Biochemist: The target is a DUF2344 domain-containing protein from an Omnitrophica bacterium: MQKLIVRYSKTGLMIYISQLDLLRVFQRALRRAQLPFVLTKGFNPHPKISFKRALKLGVESYDEEATFYLETPMEPELFRQKIQAQLPEGIKILSVKSEFL

The starting nanobody, numbered sequentially along the chain, is: QVQLVESGGGPVEAGGSLRLSCAASGRTDDIFAMAWFRQAPGKEREFLSVLLWSSGATSIADSVKGRFTMSRDPAKITVYLQMNGLKPEDTAVYYCAAILFDDLGNLYSPADYDDWGQGTQVTVSS

In silico complex, binder last:
Amino acid sequence: MQKLIVRYSKTGLMIYISQLDLLRVFQRALRRAQLPFVLTKGFNPHPKISFKRALKLGVESYDEEATFYLETPMEPELFRQKIQAQLPEGIKILSVKSEFL
Amino acid sequence: QVQLVESGGGPVEAGGSLRLSCAASGRTDDIFAMAWFRQAPGKEREFLSVLLWSSGATSIADSVKGRFTMSRDPAKITVYLQMNGLKPEDTAVYYCAAILFDDLGNLYSPADYDDWGQGTQVTVSS
């Protein structure tokens, strides 16, 4: 299991994206990129993603952070490229750092 | 799929106002954004306004900023386009569109919208 610490920016109309919608955007991106994501436990499993802080709504932000979990290790830059291709304009992955659990 | 039904179009004199409505039904839980476009005869569809569904935040095209306002009623799952100070060059078919989480793309491009209404005619006489 690999833990990826992802920093990202939000700009343009995406400054108003809700926390729930951003979670759905990231989960969709993981599925469409066919990444080896870890599922949450329970009756309705979803790709496991953790947010460090509440979003800074209404302003451009370049220091947002989320944690992604992969079952199979992946090169951080390859992860960045694959997920970025599935994200809408205004959400940009700035860096990816690997930690193992 | 989301089904979209526009209403409120029709003839109006220059300087007048109209309020267009677009009610959504079907898989409405999957809506990411809703938008208004228009198409004048012989022209491409033109972006007018987009609304992020969860927050209600909007972006308005510069060409209509100050005259057109987009809003929503989340209980009725409906968006509106308030059009003031109408001009003959606003004559067009007005379309409502929705983009779902299934296929996110450029919110300003008509090619990236998944579901469309059939349109409502607005005709502004001088």

Structural biologist: All the structures and outcomes here are computed, and none comes from an experiment.

Biochemist: The first candidate is V50M+S54N+L104Y. In the binder's CDR2, V50 rests on target L13 and S54 hydrogen-bonds to target S18 and D21; in CDR3, L104 meets target V25 and P88. Is it likely to be stickier?

Structural biologist: No, likely far less sticky, with no reliable placement on the target. Every side chain grows, so crowding is plausible, but no single swap can be blamed. The starting design remains the incumbent.

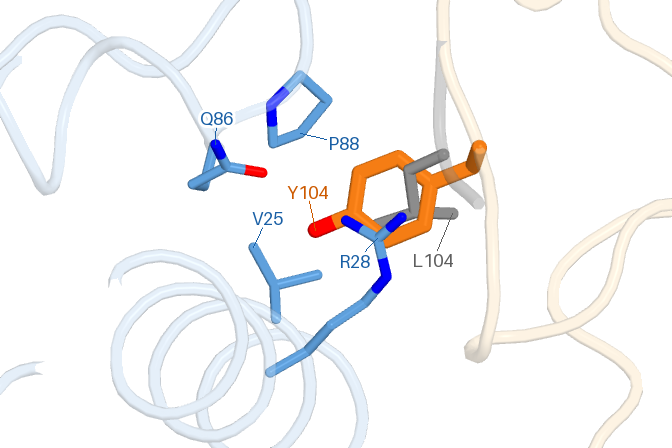
L104Y near target V25, R28, Q86 and P88, with the old side chain gray, the new one orange and target residues blue. In every panel, a dashed line is a polar contact in that particular model; only those that persist from model to model count as bonds in the text.

Biochemist: Assess whether A57G damages predicted binding. This CDR2 alanine leans on target Y16.

Structural biologist: It doesn't; predicted binding improves. Glycine only grazes target L13 and Y16, while binder L52 gains contact with target I17. Removing the methyl may let the loop settle more snugly. A57G enters the incumbent.

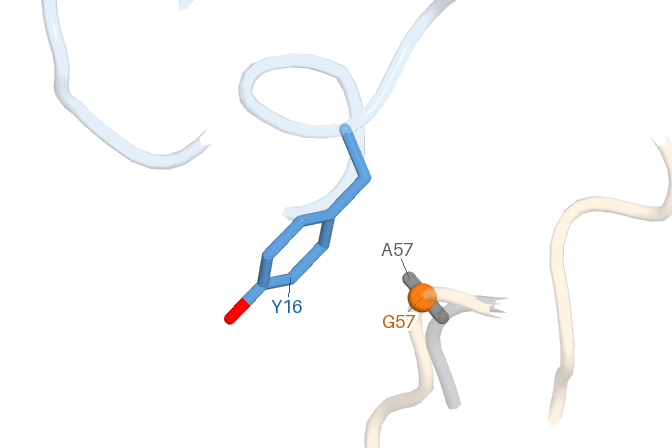
A57G beside target Y16.

Biochemist: F32 in CDR1 lies against target M14 and I17. Would F32I be predicted to bind less well than the incumbent?

Structural biologist: Yes, far less well by prediction, and no convincing complex forms. Isoleucine is still hydrophobic, so this patch probably needs the ring's breadth and shape too.

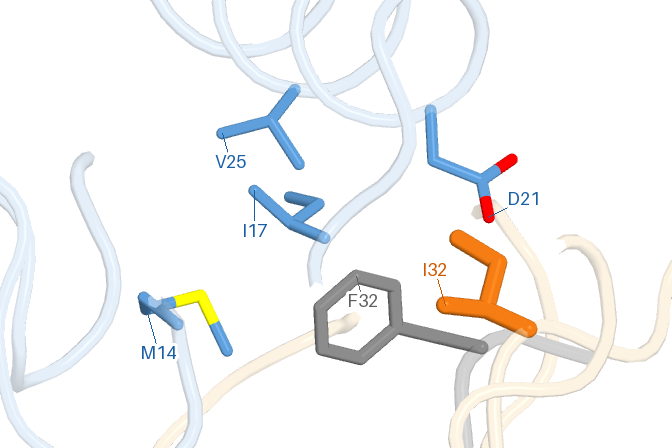
F32I with target M14, I17, D21 and V25.

Biochemist: In CDR1, D29's backbone hydrogen-bonds to target R24, and D30 forms a salt bridge with it. G57 skims target L13 and Y16. Is D29I+D30Q+G57V likely to be stickier?

Structural biologist: No, likely much less sticky, and its position is uncertain. Glutamine cannot balance the arginine's charge, and valine adds bulk where trimming helps. Either could matter.

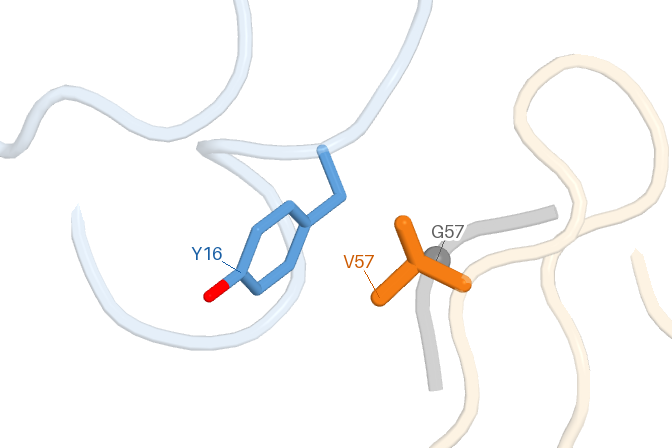
G57V beside target Y16.

Biochemist: Assess whether D29N+D103M+L104Y damages modelled binding. D29 has its backbone bond to target R24, D103 in CDR3 has no steady partner, and L104 touches target V25.

Structural biologist: It does; predicted binding suffers. N29 only brushes R24, and M103 finds no stable contact. Y104 hydrogen-bonds to the backbone of target V25 and spreads over V25, R32, Q86, L87 and P88. That broader footprint may not repay the loosened hold on R24.

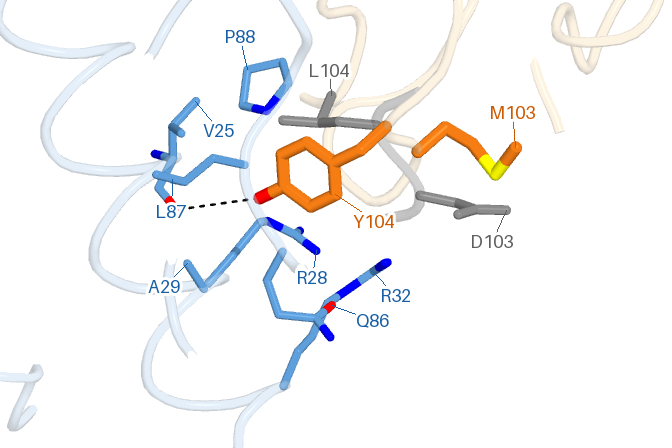
L104Y and D103M with target V25, R28, R32, Q86 and P88.

Biochemist: V50 rests on target L13, S59 grazes it, and S54 bonds to target S18 and D21. Would V50F+S54R+S59D be expected to bind less well?

Structural biologist: Yes, much less well in the model, with no dependable docking. Arginine might seem to suit D21, but it may be too long for this site. A ring and a charge near L13 are also suspects.

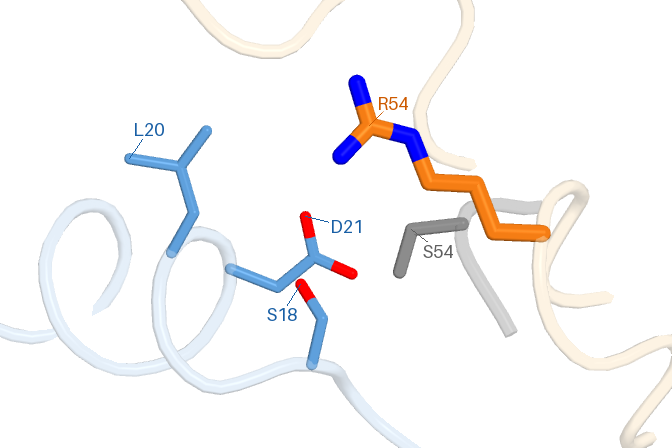
S54R near target S18, L20 and D21.

Biochemist: Is I31T+G57A+S109D likely to be stickier? Neither I31 in CDR1 nor S109 in CDR3 holds the target steadily, and G57 lightly touches target L13 and Y16.

Structural biologist: No, likely far less sticky, with no trustworthy arrangement. Alanine undoes the earlier gain, but the starting design docks with it, so the other swaps probably contribute, perhaps by altering loop shape.

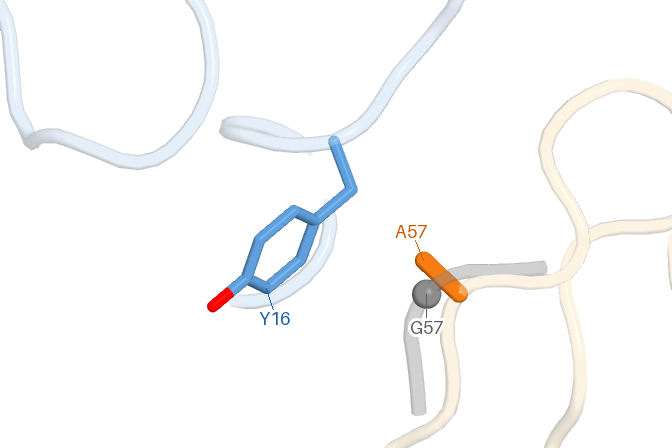
G57A next to target Y16.

Biochemist: Assess whether T58F+L100T+L104K damages predicted binding. T58 in CDR2 brushes target L13 and Y16, L100 in CDR3 has no lasting target contact, and L104 sits on target V25.

Structural biologist: It doesn't; computed binding improves. F58 remains peripheral, T100 still has no partner, and K104 lies against target R32 instead of V25. These contacts don't explain the gain, especially with like charges meeting. All three swaps join the incumbent.

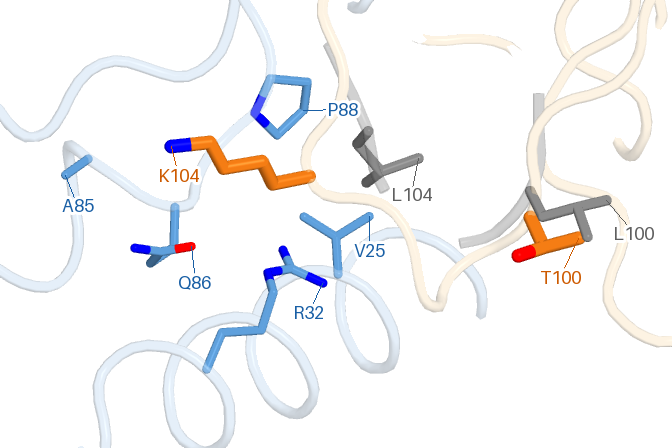
L104K and L100T with target V25, R32, A85, Q86 and P88.

Biochemist: S54 bonds to target S18 and D21, D102 in CDR3 forms a salt bridge with target R28, and K104 lies along target R32. Would S54G+D102E+K104L be expected to bind less well?

Structural biologist: No, it is predicted to bind better. G54 bonds to D21 through its backbone, E102 only skims R28 and R32, and L104 returns to target V25. Binder F101 gains a backbone hydrogen bond to R28. A closer backbone fit may outweigh the lost salt bridge, though credit belongs to the set. This becomes the incumbent.

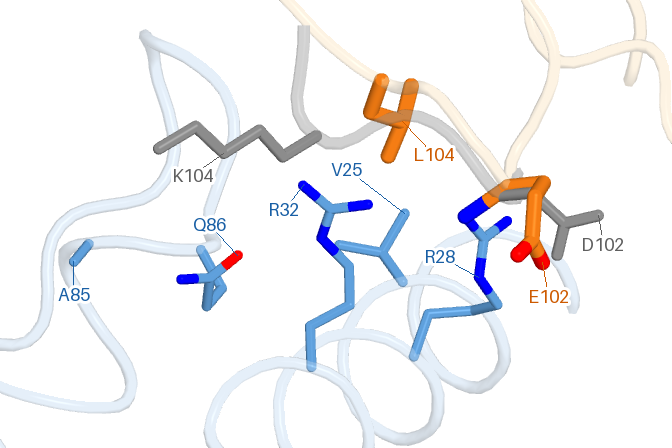
K104L and D102E with target V25, R28 and R32.

Biochemist: L52 in CDR2 nestles among target L13, M14, Y16 and I17. F101 in CDR3 covers target D21, R24 and V25, with its backbone bond to R28, and L104 touches V25. Is L52G+F101R+L104T likely to be stickier?

Structural biologist: No, likely far less sticky, and the model cannot place it reliably. The swaps strip hydrophobic surface from both loops and bring positive charge near the target's arginines, probably a poor combination.

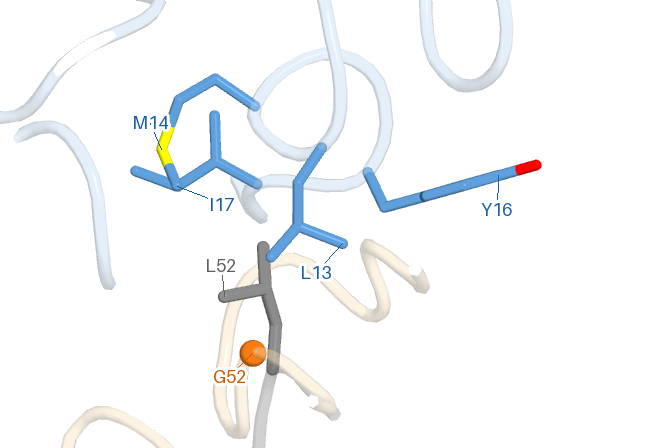
L52G laid onto the incumbent's pose, with target L13, M14, Y16 and I17.

Biochemist: Assess whether G57A+E102D+L107V damages computed binding. Their present contacts are all light: G57 with target L13 and Y16, E102 with target R28 and R32, and CDR3's L107 with target L13 and M14.

Structural biologist: It does; predicted binding suffers badly. D102 regains the R28 salt bridge and makes a backbone bond to R32, while V107 just grazes L13. A57 presses on Y16, and binder L52 loses target I17. That reverses what A57G achieves, making the methyl a likely contributor.

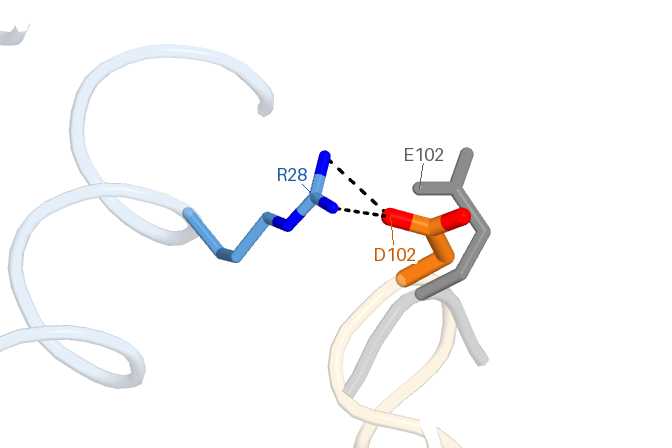
E102D beside target R28.

Biochemist: S55 in CDR2 hydrogen-bonds to the backbone of target Y16, S59 brushes target L13, and F101 spans target D21, R24 and V25 and bonds to R28. Is S55D+S59N+F101P predicted to bind less well?

Structural biologist: Yes, far less well by prediction, with no clear binding mode. Aspartate lacks serine's hydrogen-donating hydroxyl, and proline cannot cover what phenylalanine does; either might be responsible.

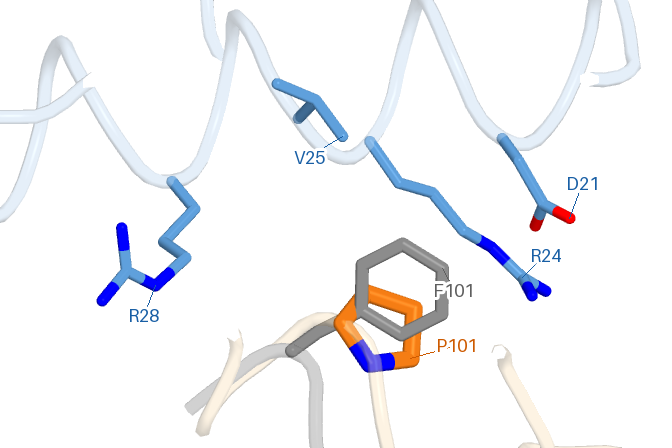
F101P with target D21, R24, V25 and R28.

Biochemist: Is D29T+D30H+F32M likely to be stickier? Both aspartates hold target R24, and F32 now touches target M14, I17 and V25.

Structural biologist: No, likely much less sticky. T29 merely grazes R24, H30 has no steady partner, and M32 keeps M14 and V25 but misses I17. Binder L107 and Y108 meet target L13 as binder L52 leaves it, and binder S55 reaches target L57. Weakening CDR1's hold seems to shift the whole interface.

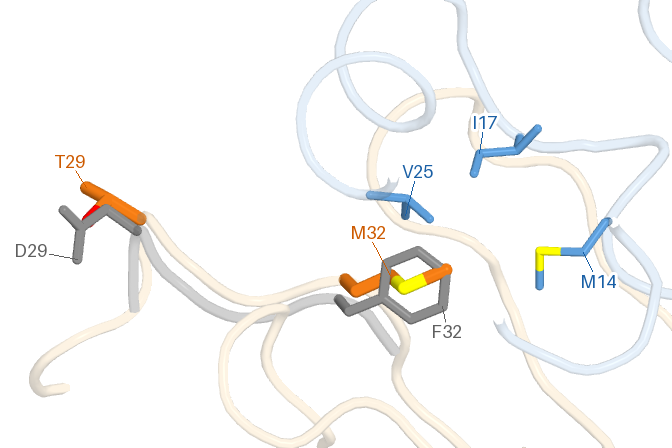
F32M and D29T with target M14, I17 and V25.

Biochemist: Assess whether G57S alone damages predicted binding. The glycine just skirts target L13 and Y16.

Structural biologist: It does; modelled binding suffers greatly. Serine leans on Y16, while binder V50 loses target L13 and binder L52 loses target I17. As with alanine, even a small side chain appears to prop the loop away from better contacts.

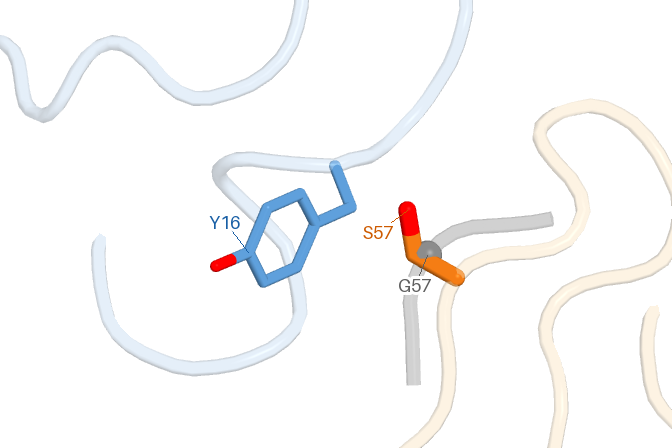
G57S beside target Y16.

Biochemist: D29 bonds to target R24, F101 covers target D21, R24 and V25 and bonds to R28, and D103 brushes R28. Would D29I+F101P+D103H be predicted to bind less well?

Structural biologist: Yes, it is expected to bind far less well. I29 and P101 keep their backbone bonds, and H103 still brushes R28. But proline's side chain reaches only R24, and binder D30 loses its salt bridge. Binder F32 gains target D21 and binder L107 gains target L13, apparently too little to replace the ring.

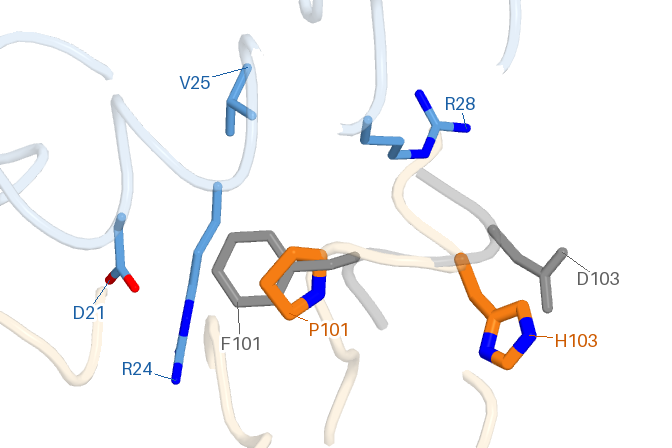
F101P and D103H with target D21, R24, V25 and R28.

Biochemist: Is D29Q+L52A+F101Y likely to be stickier? D29 holds target R24, L52 fills the target's L13, M14, Y16 and I17 patch, and F101 engages target D21, R24, V25 and R28.

Structural biologist: No, likely far less sticky. Q29 loses steady contact, A52 retains only Y16, and Y101 only R24. Binder D30's salt bridge goes too, though binder F32 and L107 again pick up D21 and L13. All three loops loosen, so the cost is probably shared.

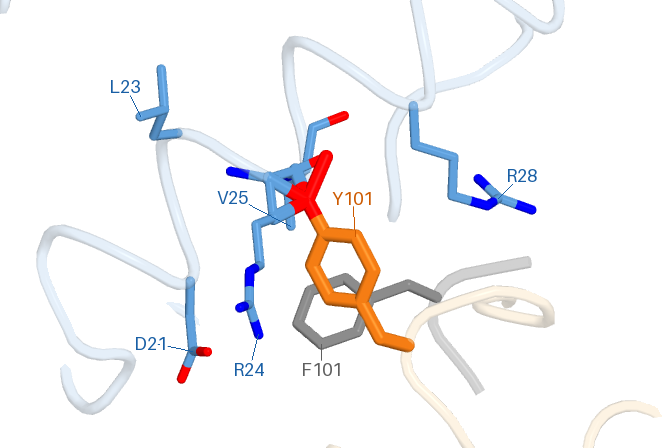
F101Y, one of this candidate's swaps, with target D21, R24, V25 and R28.

Biochemist: Assess whether F101L+D103S+L104N damages modelled binding. F101 lies across target D21, R24 and V25 and bonds to R28, D103 grazes R28, and L104 rests on V25.

Structural biologist: It does; predicted binding falls steeply. L101 keeps R24 and the R28 bond, S103 still grazes R28, and N104 only skims target R28 and A85. The same F32 and L107 contacts appear, while binder D29 loses its R24 bond. Neither 101 nor 104 now covers V25, which plausibly matters.

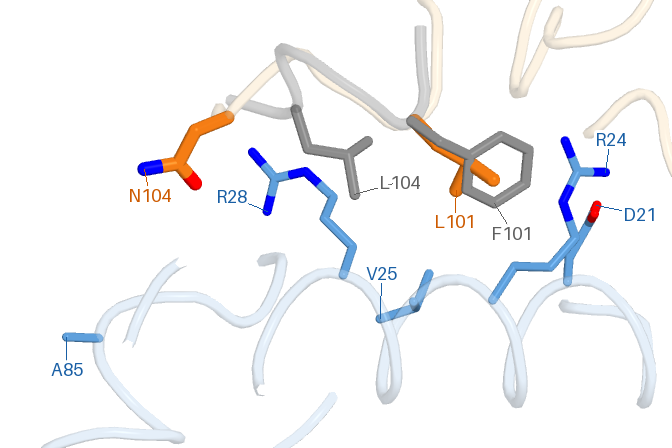
F101L and L104N with target D21, R24, V25, R28 and A85.

Biochemist: Would F101Y alone be expected to bind less well? It adds a hydroxyl to the ring lying on target D21, R24 and V25, at the residue whose backbone bonds to R28.

Structural biologist: Yes, far less well by prediction. Tyrosine hydrogen-bonds to D21 and touches D21, R24, V25 and R28, and binder D30 gains a salt bridge to R28. The backbone bond to R28 is gone, but the contacts hardly explain so large a drop. Burying the hydroxyl may cost more than its bond returns.

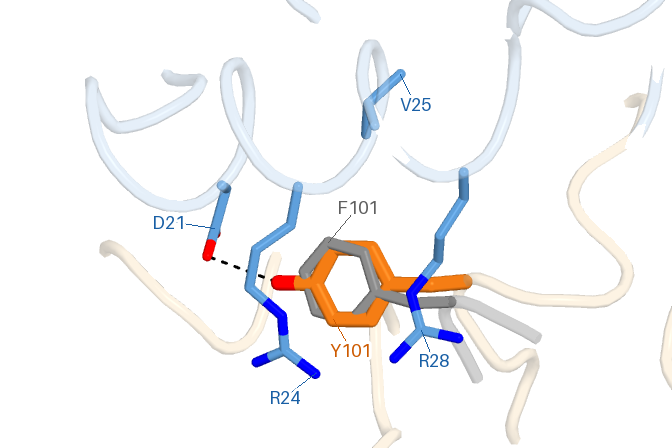
F101Y with target D21, R24, V25 and R28.

Biochemist: Which design comes out best overall?

Structural biologist: The incumbent carrying S54G+A57G+T58F+L100T+D102E, with leucine restored at 104. It has a confidently modelled interface and is predicted to bind far better than the start: QVQLVESGGGPVEAGGSLRLSCAASGRTDDIFAMAWFRQAPGKEREFLSVLLWGSGGFSIADSVKGRFTMSRDPAKITVYLQMNGLKPEDTAVYYCAAITFEDLGNLYSPADYDDWGQGTQVTVSS

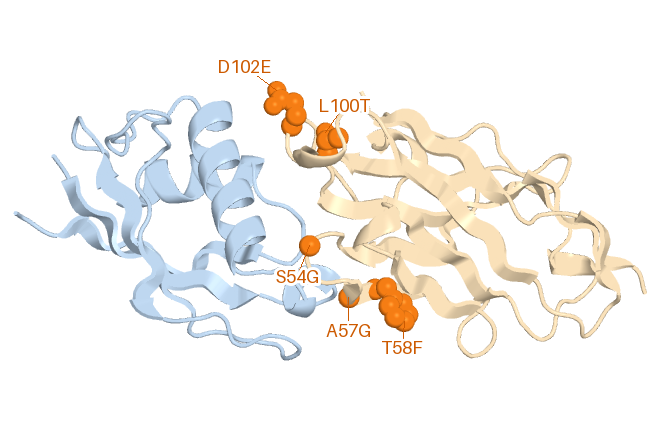
The final complex, with the target pale blue, the binder pale orange and side chains differing from the start as orange spheres.

Biochemist: What does this target want from a binder?

Structural biologist: The predictions favor hydrophobic cover for target L13, M14, Y16 and I17, supplied by binder V50, L52 and F32. On the target helix bearing D21, R24, V25 and R28, they favor phenylalanine at binder 101, with L104 alongside on V25. Binder D30 supplies negative charge for R24, S55 bonds to Y16's backbone, and the backbones of D29, G54 and F101 bond to R24, D21 and R28.

Glycine at binder 57 is the only gain traced to a single swap; G54, F58, T100 and E102 are supported only in groups. The clearest things to avoid are a side chain at 57, isoleucine at 32 and tyrosine at 101. Combined swaps also argue against shrinking L52 or removing D30's charge. Extra hydrogen bonds and salt bridges do not guarantee a gain: the predictions favor keeping the loops closely seated.